Designing a minibinder against very short patch repair endonuclease

A phenylalanine presents its aromatic ring among acidic neighbours on a helix of very short patch repair endonuclease, a bacterial DNA repair enzyme. That helix and a nearby loop form the site for a 92-residue minibinder. All structures and outcomes here are computational predictions, not measured results.

Target: MTDVHSKPVRRKNMKAVRAKNTKPELLVRKLLHGAGYRYRLHVKNLPGTPDIVLPKYKVVIFVHGCFWHMHDCALFRLPATRTDWWRQKLTENRLRSEAAEDFLRELGWRVVIVWECSLKGQAKLEPGDVLDKFTSWLSGSTSFLEIPESKFSSLI

Starting binder: MSEKEKILEVIKKIVDKIFESMKKSIVKKALEKAERFEKAKKDGKTEDVVKEIEKLKKESKNNKEDRFIYLLLVYTFLYGVKEVREELKKLQ

Every mutation is in the binder. Each mutant is built from and compared with the reference, the best design so far.

Problem: What happens on changing glutamate 3 to arginine, and lysine 6, lysine 57 and tyrosine 70 to leucine?

Solution: The mutant is predicted to bind far worse. The original residues hydrogen-bond to the target loop or engage target Glu98 and Asp102. Losing those polar links may be responsible, but the mutant cannot be placed reliably.

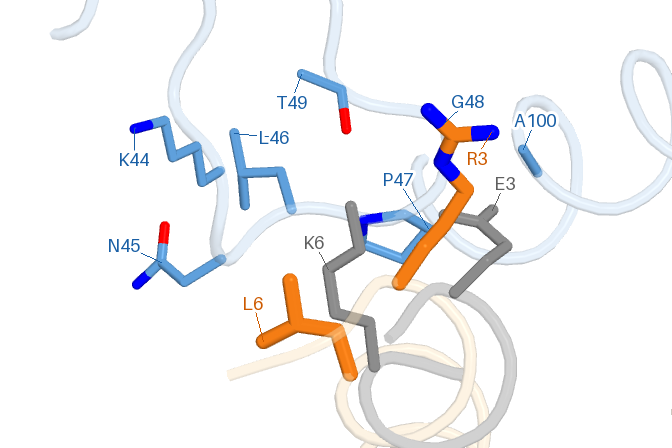
Glutamate 3 to arginine and lysine 6 to leucine, overlaid on the reference pose near target Lys44 to Thr49, with old side chains gray, new ones orange and target residues blue. Throughout, dashed lines are the polar contacts of just the one model drawn; a bond that most other predictions lack is treated as absent in the text.

Problem: What about glutamate 3 to glycine, isoleucine 7 to tyrosine, glutamate 54 to glutamine and phenylalanine 77 to tryptophan?

Solution: This comes out far behind in the prediction. The new aromatics keep their predecessors' contacts, but position 3 loses its hydrogen bond to target Gly48, and uncharged Gln54 gives up a salt bridge with target Arg94.

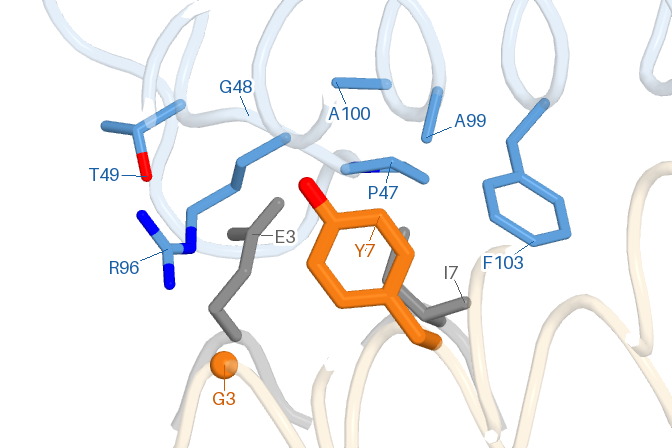
Isoleucine 7 to tyrosine and glutamate 3 to glycine near target Pro47, Gly48 and Phe103.

Problem: How do lysine 6 to alanine, isoleucine 11 to valine, lysine 13 to glutamate and leucine 71 to phenylalanine fare?

Solution: They are predicted to be strongly deleterious. Ala6 lacks lysine's hydrogen bonds to the target loop, shorter Val11 only grazes target Phe103, and binder Arg67 loses target Asp102.

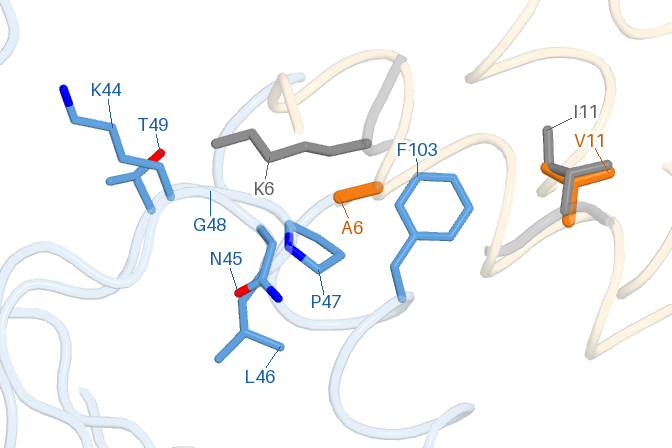
Lysine 6 to alanine and isoleucine 11 to valine near target Leu46, Pro47 and Phe103.

Problem: What follows from glutamate 47 to leucine and valine 74 to alanine?

Solution: The pair is predicted to be beneficial and is carried forward. Binder position 47, previously without a stable partner, now rests against target Arg87 and Thr91, whose side-chain carbons suit leucine. Ala74 touches target Ala99 less, perhaps letting the helices settle, since binder Thr46 gains target Gln88 and Glu92, and binder Ile53 gains target Leu95. Neither mutation is tested alone.

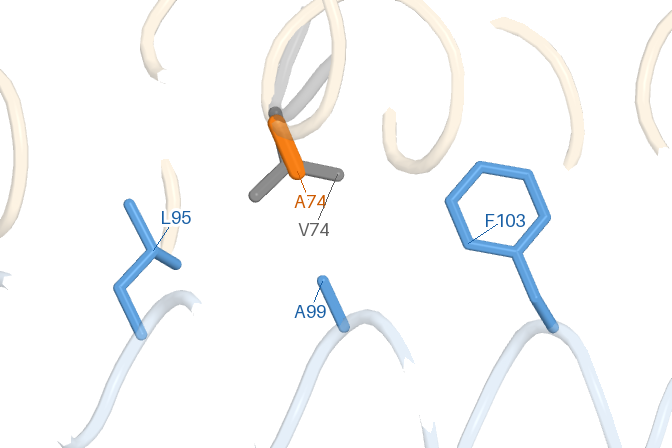
Valine 74 to alanine near target Leu95, Ala99 and Phe103.

Problem: What about lysine 13 to leucine, arginine 67 to glutamate, leucine 71 to phenylalanine and leucine 78 to asparagine?

Solution: The mutant is far inferior by the score. Arg67 forms salt bridges with target Asp102 and Glu106, whereas Glu67 puts a negative charge beside the latter, probably causing repulsion.

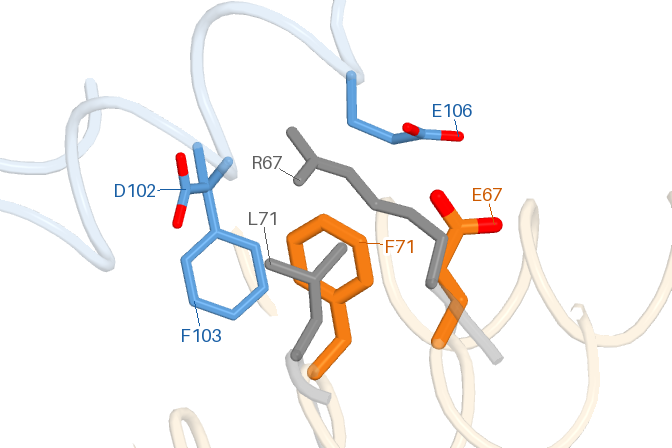
Leucine 71 to phenylalanine and arginine 67 to glutamate near target Asp102, Phe103 and Glu106.

Problem: How do valine 10 to isoleucine, lysine 41 to proline, phenylalanine 77 to tyrosine and leucine 78 to valine fare?

Solution: Predicted binding is much worse. The binder shifts, and position 10 leaves target Pro47, Phe103 and Leu107. Proline may also distort the binder's second helix.

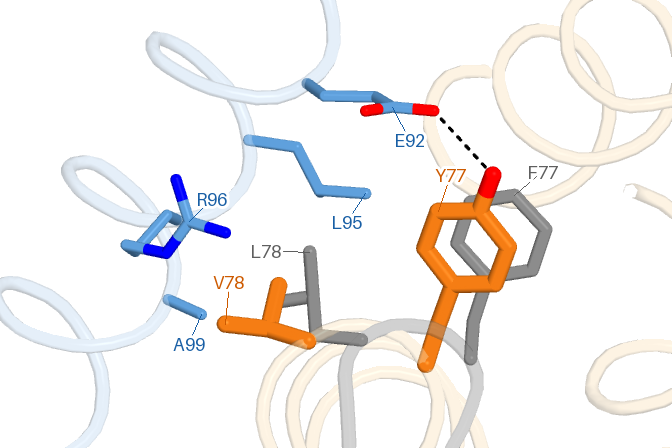
Leucine 78 to valine and phenylalanine 77 to tyrosine near target Leu95 and Arg96.

Problem: What do isoleucine 7 to valine and leucine 71 to arginine do?

Solution: They come out behind in the prediction. Val7 loses target Pro47, and Arg71 trades packing around target Phe103 for a salt bridge with Asp102 as the binder moves. The added charge pair apparently does not compensate.

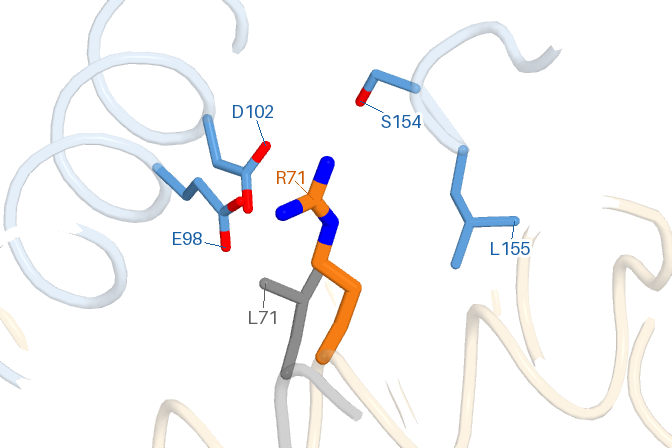
Leucine 71 to arginine near target Glu98 and Asp102, with the old binder overlaid on the new pose.

Problem: What about glutamate 3 to aspartate, lysine 6 to glutamate, arginine 67 to alanine and tyrosine 70 to phenylalanine?

Solution: The set is predicted to be strongly deleterious. In a shifted pose, positions 3 and 6 lose their hydrogen bonds to the target loop. Ala67 cannot form salt bridges, and Phe70 lacks the hydroxyl that bonds to target Asp102.

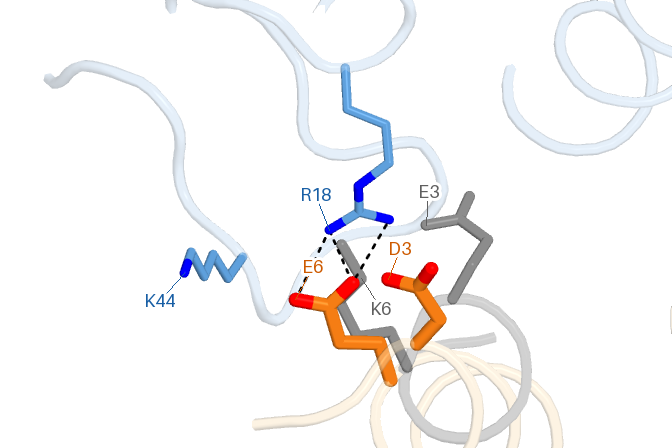
Lysine 6 to glutamate and glutamate 3 to aspartate near target Arg18 and Lys44, with the old binder overlaid on the new pose.

Problem: What follows from isoleucine 7 to glutamine, tyrosine 75 to arginine, phenylalanine 77 to tyrosine and leucine 78 to glutamate?

Solution: The mutant is predicted to bind worse. Tyr77 gains a hydrogen bond to target Glu92, but the binder moves, and polar Gln7 and Glu78 give up hydrophobic contacts with target Pro47, Phe103 and Leu95.

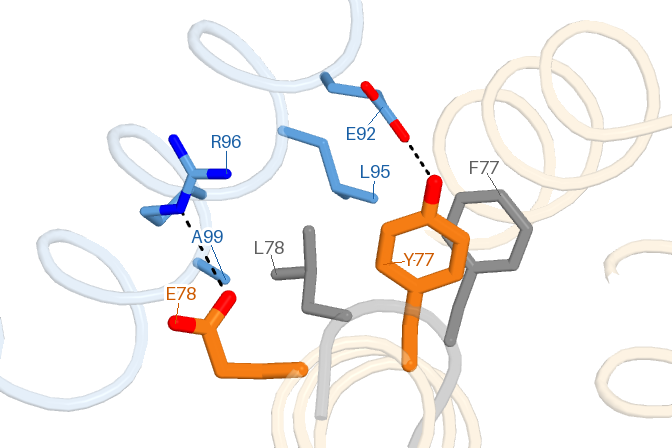
Leucine 78 to glutamate and phenylalanine 77 to tyrosine near target Glu92, Leu95 and Arg96.

Problem: What happens on changing both tyrosine 70 and leucine 71 to phenylalanine?

Solution: The result is far inferior by the score. In the reference, Tyr70 hydrogen-bonds to target Asp102 and Leu71 lies against target Phe103. The mutant's placement is too uncertain for contacts to explain the drop.

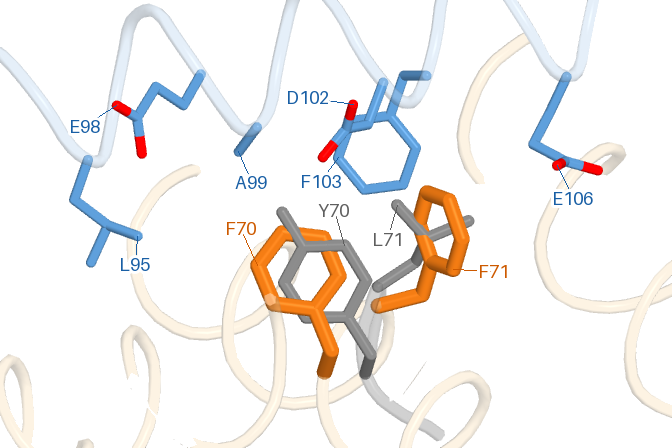
Leucine 71 and tyrosine 70 to phenylalanine near target Asp102, Phe103 and Glu106.

Problem: How do valine 10 to alanine, lysine 13 to arginine, isoleucine 14 to serine and lysine 57 to arginine fare?

Solution: Together they come out ahead in the prediction, giving a new reference. Arg13 hydrogen-bonds to the backbone of target Leu107, a residue lysine only brushes. Ala10 exchanges target Pro47 for Glu106, with which binder Ser14 gains a backbone hydrogen bond. Arg57 keeps target Glu98 and Asp102 and adds Glu101, plausibly because its broad charged tip spans several acids.

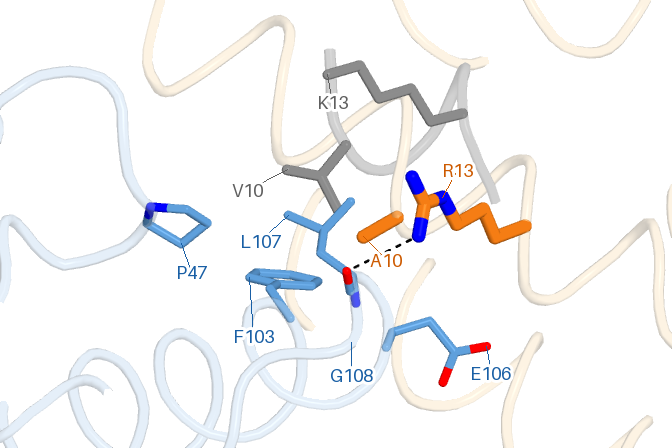
Valine 10 to alanine and lysine 13 to arginine near target Phe103, Glu106 and Leu107.

Problem: What do lysine 6 to glutamine and leucine 78 to phenylalanine do?

Solution: They are predicted to be about neutral, so the reference stands. Gln6 replaces packing against target Asn45 with a hydrogen bond to its backbone, and Phe78 adds target Leu95. Binder Arg57 loses target Glu101, possibly offsetting these gains.

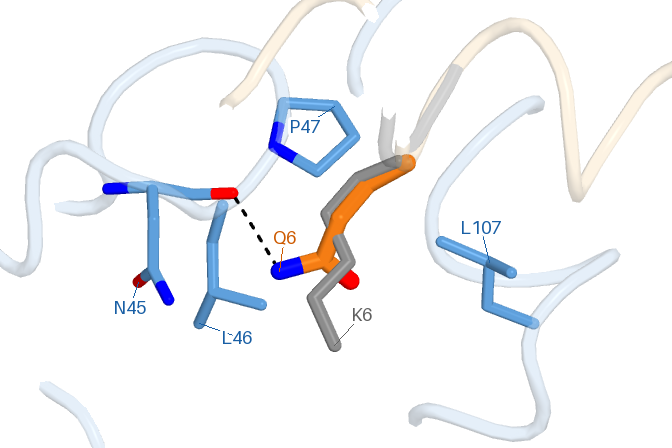
Lysine 6 to glutamine near target Asn45 and Pro47.

Problem: What about alanine 10 to valine, glutamate 54 to arginine, leucine 71 to valine and tyrosine 75 to glutamine?

Solution: Predicted binding is far worse. Arg54 pairs with target Glu98 but brings a like charge to target Arg94, formerly a salt-bridge partner. Smaller Val71 retains only target Phe103, and the binder shifts.

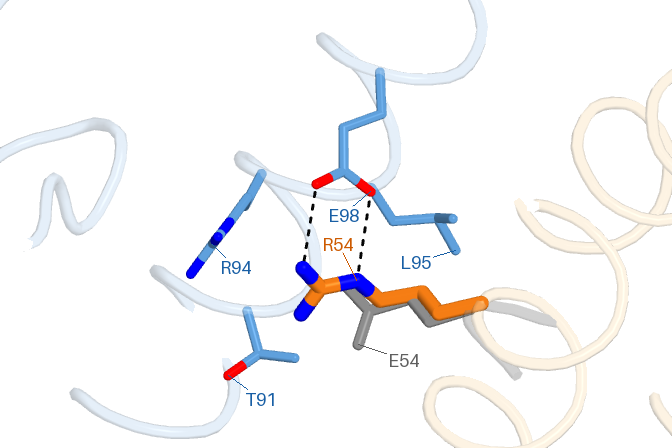
Glutamate 54 to arginine near target Arg94 and Glu98.

Problem: What follows from arginine 13 to glutamate, leucine 47 to methionine, valine 50 to isoleucine and tyrosine 70 to arginine?

Solution: The mutant falls far behind in the prediction. The binder is displaced, and position 13 loses its hydrogen bond to target Leu107. Arg70 pairs with target Asp102 but sits near the target's positive Arg105.

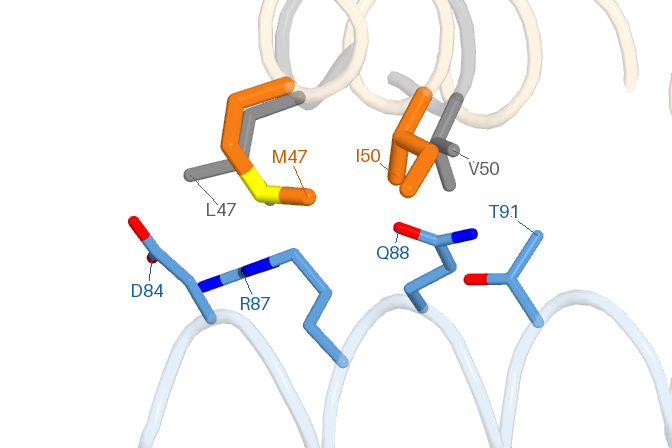
Valine 50 to isoleucine and leucine 47 to methionine near target Asp84, Arg87 and Thr91, with the old binder overlaid on the new pose.

Problem: How do glutamate 3 to alanine, serine 14 to threonine, arginine 67 to lysine and tyrosine 70 to phenylalanine fare?

Solution: They are predicted to be strongly deleterious. Hydrogen bonds to target Gly48, Glu106 and Asp102 disappear. Lys67 keeps arginine's charge but not its salt bridges, suggesting that reach and shape matter too.

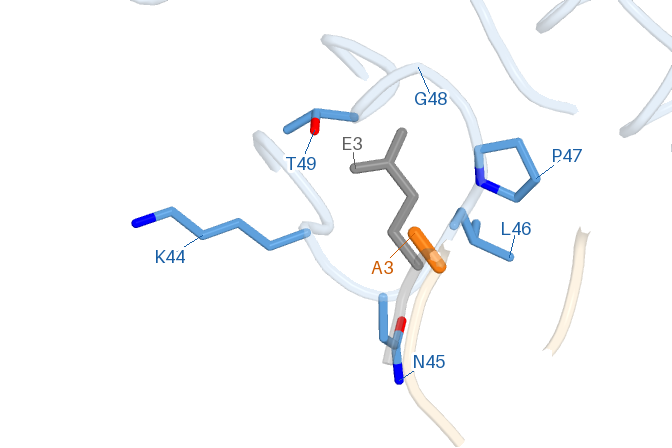
Glutamate 3 to alanine near target Asn45, Pro47 and Gly48.

Problem: What do leucine 78 to phenylalanine and tyrosine 79 to glutamate do?

Solution: The pair is far inferior by the score. Phe78 again adds target Leu95, but the binder moves and its Glu3 loses target Pro47 and Gly48. Since Phe78 also appears in the neutral mutant, suspicion falls on Glu79, although its faint contact with target Gly48 explains little.

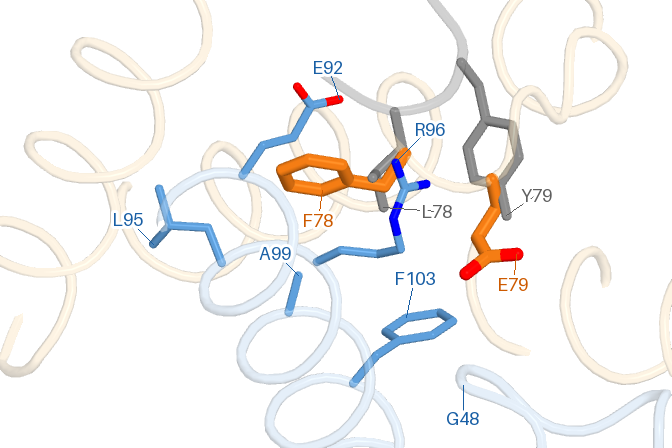
Leucine 78 to phenylalanine and tyrosine 79 to glutamate near target Gly48, Leu95 and Arg96.

The best design carries Ala10, Arg13, Ser14, Leu47, Arg57 and Ala74. It is predicted to bind far better than the start, with a confidently modelled interface.

Final binder: MSEKEKILEAIKRSVDKIFESMKKSIVKKALEKAERFEKAKKDGKTLDVVKEIEKLRKESKNNKEDRFIYLLLAYTFLYGVKEVREELKKLQ

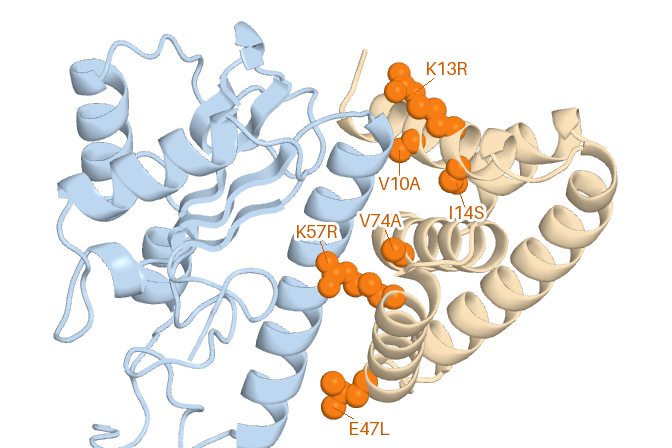
The final complex, with the target pale blue, the binder pale orange and mutated side chains as orange spheres.

The predictions favor a binder that meets the target's acidic helix with Arg57, Arg67 and the hydroxyl of Tyr70, while its Glu54 pairs with target Arg94. They favor nonpolar Ile7, Ala10 and Leu71 around target Phe103, and Leu47, Val50, Ile53, Phe77 and Leu78 along target Thr91 to Arg96, with a small residue at binder position 74. At the edges, binder Glu3 and Lys6 hold the target loop, and binder Arg13 and Ser14 hydrogen-bond to the end of the target helix.

Because the mutations come in groups, the cautions are inferences: avoid reversing the charge at binder position 54 or 67, replacing Tyr70 or Leu71, shortening Glu3, or making positions 7 and 78 polar.